# Charge and Shape at the Surface of an Erysipelothrix Restriction Endonuclease

A surface that mixes acidic, basic and nonpolar side chains poses an awkward chemical problem: a binder must cover the oily patches without stranding the neighbouring charges away from water. Such a site occurs on this target, a restriction endonuclease from Erysipelothrix, possibly represented by just one domain. All structures and effects on binding described here are computed, not measured.

Target sequence: MSFISSLFKTRTPKHILEVRNQKEFINYFLELLPLLGYDSIQVPESKYAHGVNVVAKKDGMRCAFKIVFNPREVGTEPISELAAALVFHKAKIGIVVTNGAFTEKAEQYSNIKRINLWDVYHLDKLETRLNL

Starting binder sequence: DDDDAEFEALLKEDDEGISPKDRKYLRKYRRLYRRAYRKQRREYRAAKKAGDKEAARAAKEMAKMIKKQLKTLMKILKKRFRRRYRREQAAAAQ

Co-folded model of the target and the binder:
């Protein structure tokens, strides 16, 4: 058993639609990020997270990710929470990630707060681009 | 089987009252779900052939989850896109 296999004792989802819960989603995303060119990948300790699940860097830019398992729709609340948390993590970029869709109001609010949104289609497109 | 038939029905385009742009978006969702569903069905058949009961059960449950998620997501997106289309048509009439 390799070191990576021992860290992910159970089967790691290989496609976004195989993710069954929040823990699996975080594990899926942690494996996806290096393939997308992110480095310095960290999972903040809960007491310092401020609702942020993952922090990473790409092209010198510090990014904060809020991962929301919801195969239906996600509203404005996670976007508001992430926007408020950016300063605590010294992040320039905030991204809310879901395995479902965002509401119309969430899409409008994200533009106002300058928070990026990655829904299930976006994630599948990234997987396709990476030949996964 | 009945799950496969229901899933294929969800893939049928019945996108009346939805703009061409939004119909493209729905087709992309249908395509990604179809690919994921069919993968799980292939894994189910392979696991059954190999006598791997745990893998067969896992693949079958995963396929049902994917079908349920597509059903719910299609309902949500179609309603939103039909509402958007009606707003666009009303604005164009002014």
């Amino acid at each position: 058993m390799s070191f990576i296999s021992s860290l992910f004792k159970t089967r790691t989802p290989k496609h976004i639609l195989e993710v069954r819960n929040q823990k699996e989603f975080i594990n899926y995303f942690l494996e996806l990020l290096p393939l997308l060119g992110y480095d310095s990948i960290q999972v903040p300790e809960s007491k310092y997270a401020h609702g942020v699940n993952v922090v990473a860097k790409k092209d010198g830019m510090r990014c904060a990710f809020k991962i929301v398992f919801n195969p239906r729709e996600v509203g404005t609340e996670p976007i508001s929470e992430l926007a408020a948390a950016l300063v605590f993590h010294k992040a320039k970029i905030g991204i809310v990630v879901t395995n479902g869709a965002f509401t119309e109001k969430a899409e409008q609010y994200s533009n106002i707060k300058r928070i990026n949104l990655w829904d299930v289609y976006h994630l599948d497109k990234l997987e396709t681009r990476l030949n996964l | 089987d009945d799950d496969d038939a229901e899933f294929e029905a969800l893939l049928k385009e019945d996108d009346e009252g939805i703009s061409p742009k939004d119909r493209k978006y729905l087709r992309k969702y249908r395509r990604l779900y179809r690919r994921a569903y069919r993968k799980q069905r292939r894994e189910y058949r392979a696991a059954k052939k190999a006598g791997d009961k745990e893998a067969a059960r896992a693949a079958k449950e995963m396929a049902k989850m994917i079908k349920k998620q597509l059903k719910t997501l299609m309902k949500i997106l179609k309603k939103r896109f039909r509402r958007r289309y009606r707003r666009e048509q009303a604005a164009a009439a002014q």

The 94-residue minibinder meets the target through its second and third helices. Each variant is built from, and compared with, the parent sequence, meaning the best design so far. Changes are discarded unless described as carried forward.

## 1. Positions 32 and 83

The first variant changes binder leucine 32 to phenylalanine and arginine 83 to glutamine. Leu32, in helix 2, rests against target Leu17 and Asp124; Arg83, in helix 3, has no stable partner. These changes are expected to lower affinity sharply. No reliable binding geometry emerges. A rigid ring may crowd position 32, although the two effects cannot be separated.

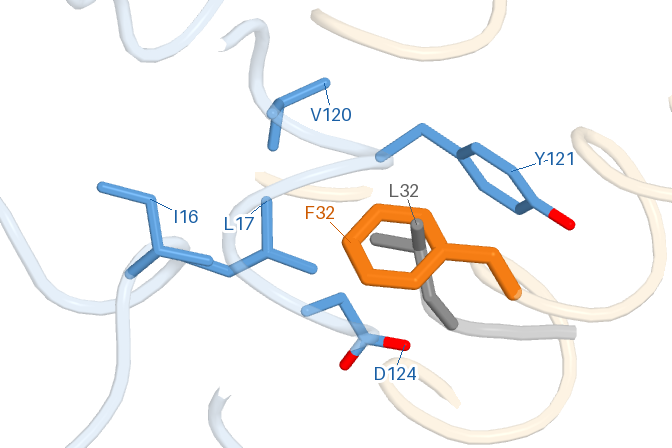
Leucine 32 to phenylalanine (old side chain gray, new orange), with target Leu17, Tyr121 and Asp124 in blue. Here and below, any dashes link polar atoms that lie close in one sampled model; the description keeps to bonds found in a majority of the models.

## 2. Position 28

Binder lysine 28, which lies against target Tyr121 from helix 2, changes to histidine. The way I see it, the prediction makes this a non-event for binding. His28 keeps the contact and adds a hydrogen bond to Tyr121, perhaps only replacing what the lysine contributed.

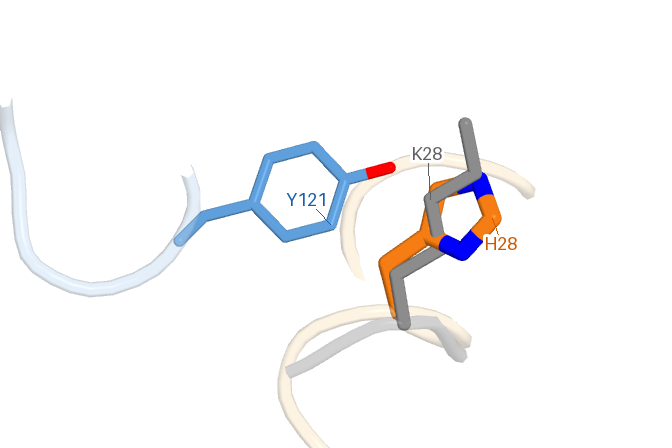
Lysine 28 to histidine beside target Tyr121.

## 3. Positions 32 and 72

Binder leucine 32 changes to tyrosine and threonine 72 to tryptophan. The leucine touches target Leu17 and Asp124, while the helix 3 threonine meets target Arg72. The predicted affinity conferred by this pair falls far below the parent's. The complex cannot be placed with confidence. A second setback involving a ring at 32 suggests limited room, but the bulky tryptophan could also be responsible.

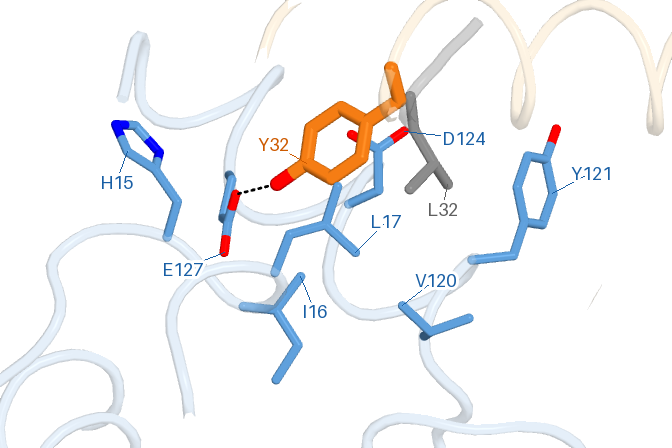
Leucine 32 to tyrosine near target Leu17, Val120 and Asp124.

## 4. Positions 35 and 87

Binder arginine 35 changes to asparagine and arginine 87 to lysine. Arg35 forms a salt bridge from helix 2 to target Asp124; Arg87, in helix 3, grazes target Glu104. Following these changes, the binder is predicted to bind more weakly. Neither new residue holds a lasting contact. The lost bridge is the likelier cause, since asparagine is short and uncharged.

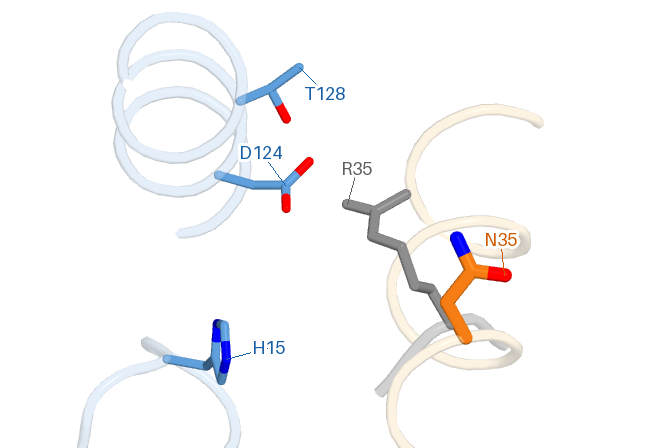
Arginine 35 to asparagine near target His15, Asp124 and Thr128.

## 5. Positions 33 and 62

Binder tyrosine 33 changes to phenylalanine and methionine 62 to glutamine. Tyr33, in helix 2, covers target Leu17, and Met62, in helix 3, leans on target Glu18 and Arg20. The pair is expected to reduce affinity greatly. Phe33 stays on Leu17, but Gln62 only skims target Leu17, Glu18 and Arg20. Binder Gln69 gains a hydrogen bond to the backbone of target Asn99, while binder Arg84 loses its bridge to target Glu104. A polar amide may be a poor substitute for methionine against the hydrocarbon stems of charged residues.

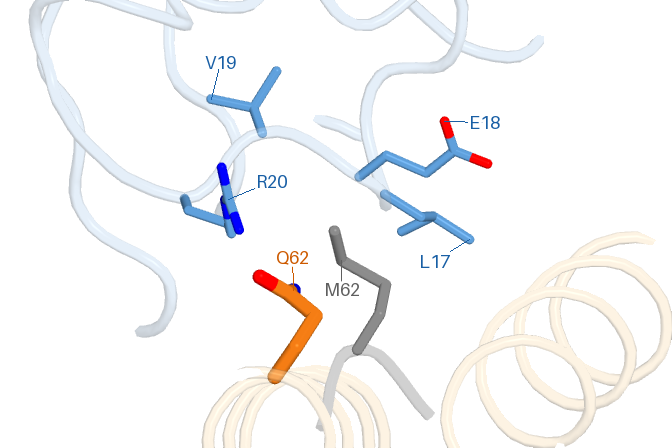
Methionine 62 to glutamine beside target Leu17, Glu18 and Arg20.

## 6. Position 35

Binder arginine 35, the partner of target Asp124, changes to tyrosine. As I read the prediction, this is a major loss for binding. Tyr35 finds no consistent contact. This single change supports the inference that the position needs a positive charge within reach of the aspartate.

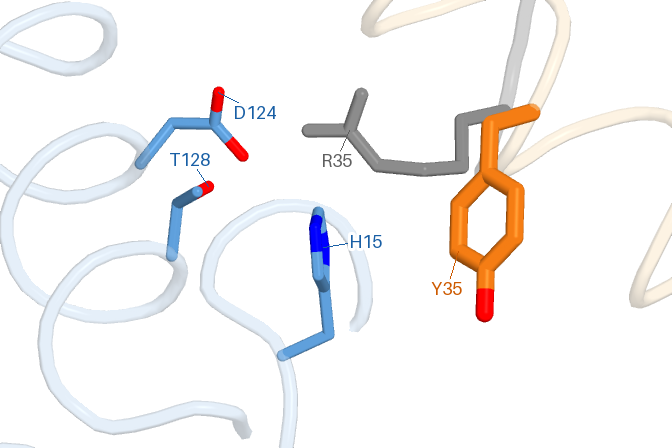
Arginine 35 to tyrosine near target His15, Asp124 and Thr128.

## 7. Positions 25 and 29

In binder helix 2, tyrosine 25 changes to methionine and tyrosine 29 to histidine. Tyr25 brushes target Asp119, whereas Tyr29 hydrogen-bonds to it and lies against target Val120 and Tyr121. The computed affinity of this variant roughly equals the parent's. Met25 has no regular partner, and His29 makes only glancing contact with Val120 and Tyr121. The hydrogen bond from position 29 therefore appears dispensable.

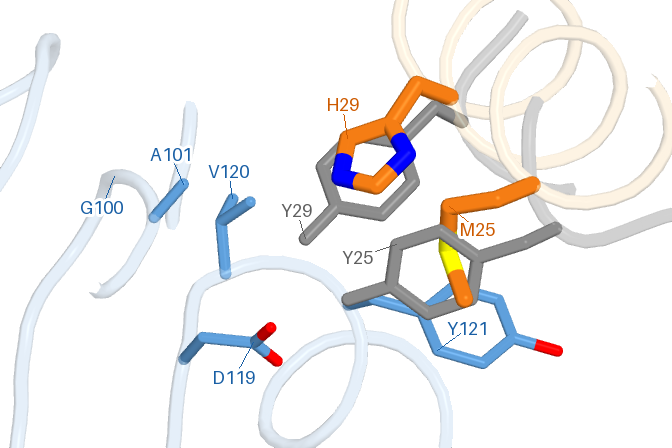
Tyrosine 29 to histidine and tyrosine 25 to methionine near target Asp119, Val120 and Tyr121.

## 8. Positions 84 and 87

In binder helix 3, arginine 84 changes to aspartate and arginine 87 to leucine. Arg84 bridges to target Glu104, which Arg87 touches lightly. Following these changes, modelled binding is much weaker. The binder has no dependable placement, plausibly because two positive charges disappear and a negative one is introduced near the glutamate.

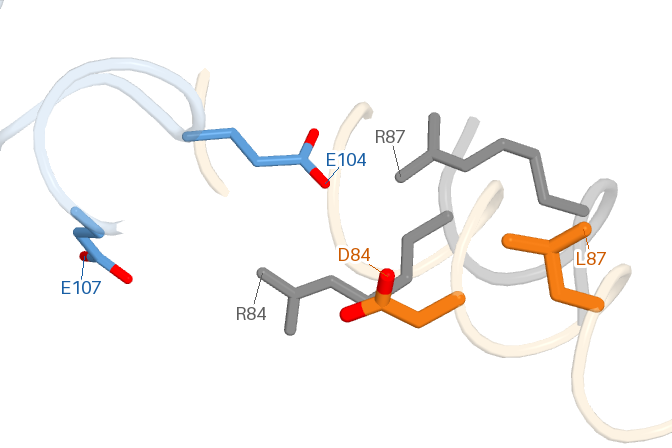
Arginine 84 to aspartate and arginine 87 to leucine near target Glu104 and Glu107.

## 9. Position 69

Binder glutamine 69, which sits in helix 3 against target Pro71, changes to phenylalanine. This is expected to lower affinity for the target. The ring still meets Pro71, so the contacts do not explain the decline. One possibility is that the nearby loop backbone prefers a neighbour capable of hydrogen bonding.

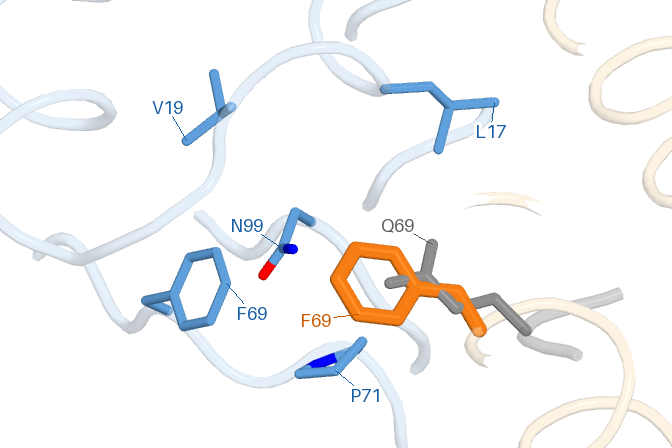
Glutamine 69 to phenylalanine near target Val19, Pro71 and Asn99.

## 10. Positions 29 and 66

Binder tyrosine 29 changes to aspartate and isoleucine 66 to valine. Tyr29 engages target Asp119, Val120 and Tyr121; Ile66, in helix 3, just reaches target Leu17. I read the pair as a severe predicted loss for binding. No trustworthy complex results. Since histidine is tolerated at 29, repulsion from Asp119 is more plausible than a need for tyrosine, though the smaller valine may also matter.

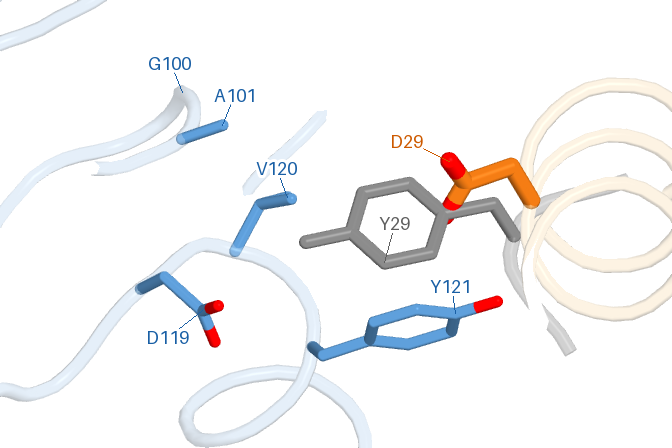
Tyrosine 29 to aspartate near target Asp119, Val120 and Tyr121.

## 11. Position 39

Binder lysine 39, which forms a salt bridge from helix 2 to target Glu18, changes to phenylalanine. The predicted affinity conferred by this change trails that of the parent sequence. Phe39 scarcely meets Glu18, and its ring presumably offers little to replace the charge pairing.

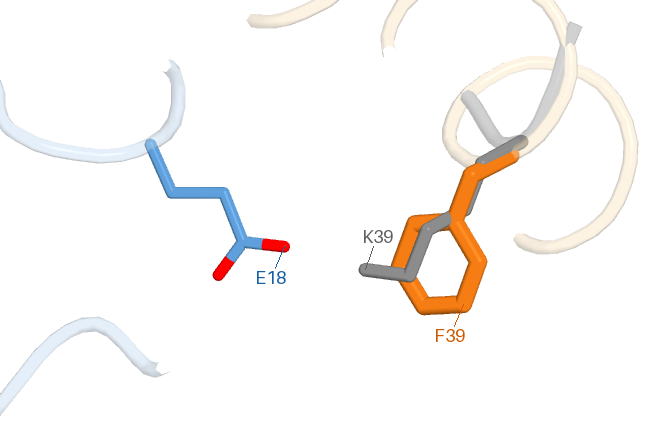
Lysine 39 to phenylalanine beside target Glu18.

## 12. Positions 35 and 69

Binder arginine 35 changes to aspartate and glutamine 69 to lysine. The original residues contact target Asp124 and Pro71, respectively. Following these changes, the binder is predicted to bind far more weakly. Its position on the target becomes uncertain. Repulsion between Asp35 and Asp124 would fit the other results at 35, leaving the lysine's share unknown.

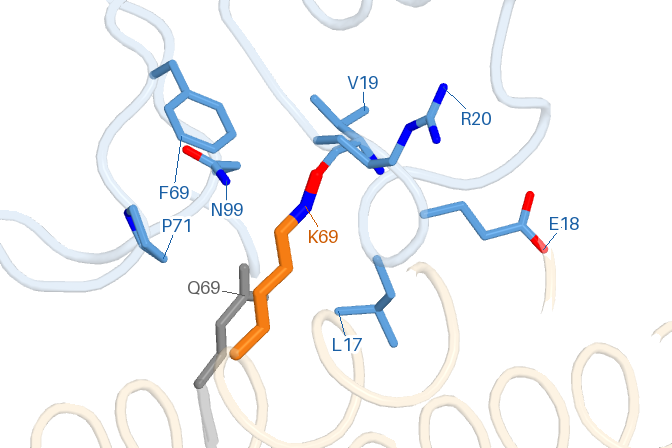
Glutamine 69 to lysine near target Arg20, Pro71 and Asn99.

## 13. Position 33

Binder tyrosine 33, lying on target Leu17, changes to phenylalanine, this time alone. The change is expected to raise affinity, and it is carried forward. Phe33 retains the contact, while binder Gln69 gains hydrogen bonds to the backbones of target Pro71 and Asn99. Removing the hydroxyl probably suits the nonpolar leucine and may let the helices settle differently. This also points to the change at 62 as the liability in variant 5.

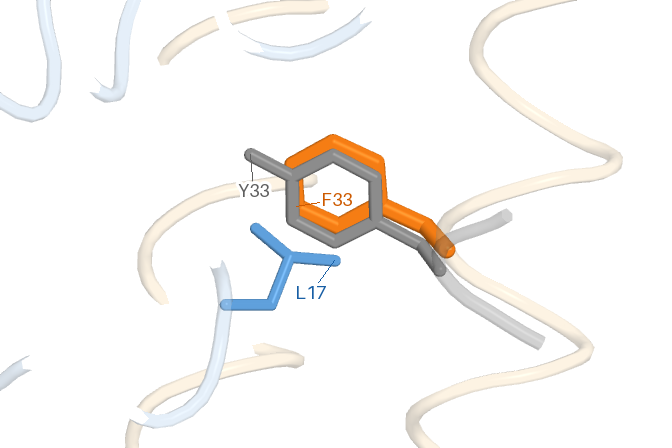
Tyrosine 33 to phenylalanine beside target Leu17.

## 14. Positions 29 and 80

Binder tyrosine 29 changes to isoleucine and arginine 80 to lysine. Tyr29 contacts target Asp119, Val120 and Tyr121. From helix 3, Arg80 bridges to target Glu73, hydrogen-bonds to the Phe102 backbone and touches Thr103 and Glu104. To my eye the pair is a predicted gain for binding, and both changes are carried forward.

Ile29 rests on target Tyr121, now joined by binder Tyr25. Lys80 keeps the Phe102 and Glu104 contacts but bridges to Glu107 in place of Glu73. Binder Arg84 also reaches Glu107, while binder Leu73 leaves target Arg72. Better charge pairing or better cover of Tyr121 could explain the gain; neither change is tested alone.

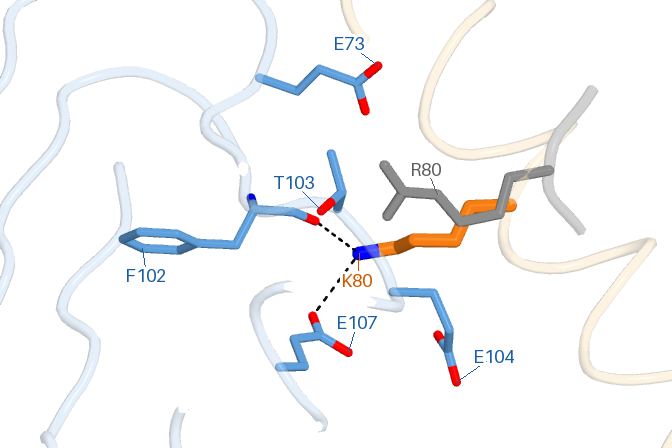
Arginine 80 to lysine among target Glu73, Phe102, Glu104 and Glu107.

## 15. Positions 66 and 84

Binder isoleucine 66 changes to valine and arginine 84 to alanine. Ile66 lies at the edge of target Leu17, and Arg84 bridges to target Glu104 and Glu107. The computed affinity falls well short of the parent's, by a large margin. No credible arrangement is found. Losing the bridges is a likely cause, consistent with variant 8, but valine 66 also appears in variant 10 and remains suspect.

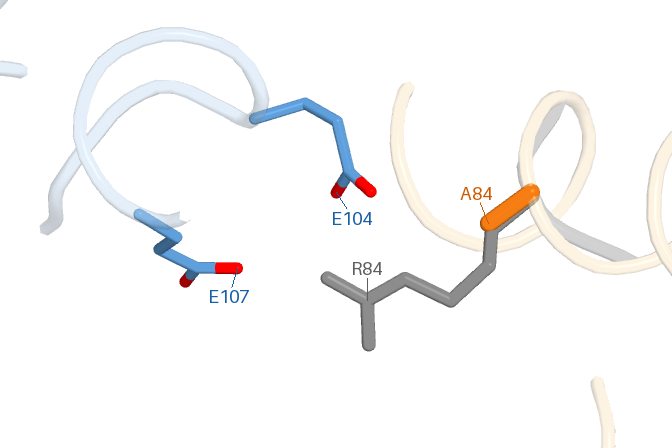
Arginine 84 to alanine, laid onto the earlier design's pose, near target Glu104 and Glu107.

## 16. Positions 28 and 32

Binder lysine 28 changes to histidine and leucine 32 to methionine. Lys28 touches target Tyr121, and Leu32 touches target Leu17, Tyr121 and Asp124. Following these changes, the binder is predicted to bind more strongly, and both are carried forward.

His28 lies against target Tyr121 and Lys125 and hydrogen-bonds to Asp124. Met32 keeps Leu17 and Asp124 while exchanging Tyr121 for Val120. Its flexible chain may fit where rings do not. Histidine alone was neutral in the starting sequence, but its contacts differ here, so credit cannot be assigned.

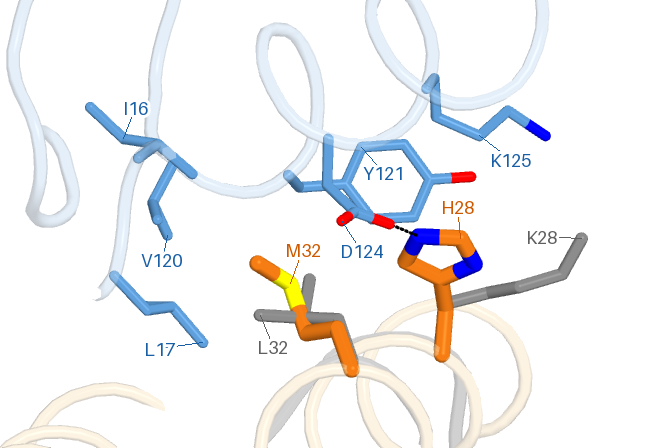
Leucine 32 to methionine and lysine 28 to histidine near target Leu17, Val120, Tyr121, Asp124 and Lys125.

## 17. Position 65

Binder methionine 65, which lies in helix 3 against target Glu18 and Arg20, changes to tyrosine. This is expected to leave affinity essentially intact. Tyr65 contacts target Val19 and Arg20 and hydrogen-bonds to the Val19 backbone. Binder Gln69 gives up target Pro71 and Asn99 for a hydrogen bond to the Leu17 backbone, and binder Leu73 meets target Gly100. The gains and losses seem to cancel.

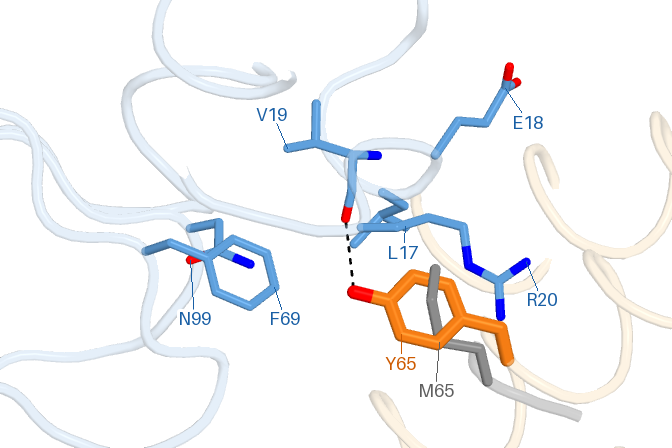
Methionine 65 to tyrosine near target Glu18, Val19 and Arg20.

## What the target asks of a binder

The best design is variant 16, carrying His28, Ile29, Met32, Phe33 and Lys80. Its interface is modelled with confidence, and its predicted binding is far better than that of the starting sequence.

Final binder sequence: DDDDAEFEALLKEDDEGISPKDRKYLRHIRRMFRRAYRKQRREYRAAKKAGDKEAARAAKEMAKMIKKQLKTLMKILKKKFRRRYRREQAAAAQ

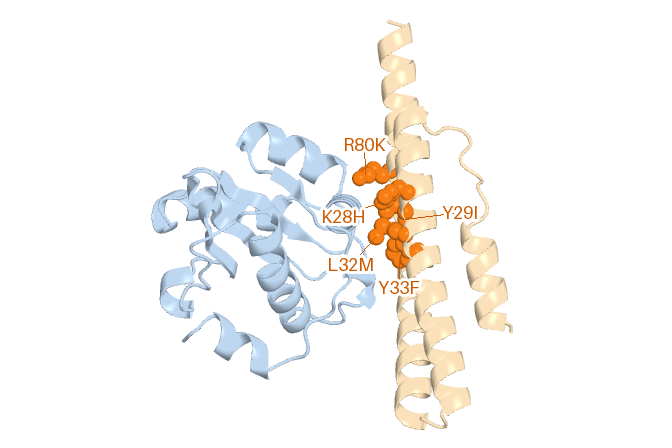
The final complex, with the target pale blue, the binder pale orange and side chains that differ from the start as orange spheres.

The predictions favor nonpolar cover for target Leu17, Val120 and Tyr121, supplied by binder Ile29, Met32 and Phe33, with His28 bonding to Asp124 alongside. Around this patch they favor long, positive side chains: binder Arg35 for target Asp124, Lys39 for Glu18, and Lys80 and Arg84 for the Glu104 and Glu107 pair. Beside the target's loops, they support keeping methionine at binder position 62 and glutamine at 69, while 65 accepts methionine or tyrosine.

The clearest things to avoid are aromatic replacements at binder positions 35, 39 and 69. Paired changes also argue, less firmly, against rings at 32, glutamine at 62, valine at 66, loss of the charge at 84, and acidic residues at 29, 35 or 84, where they would face the target's own acids.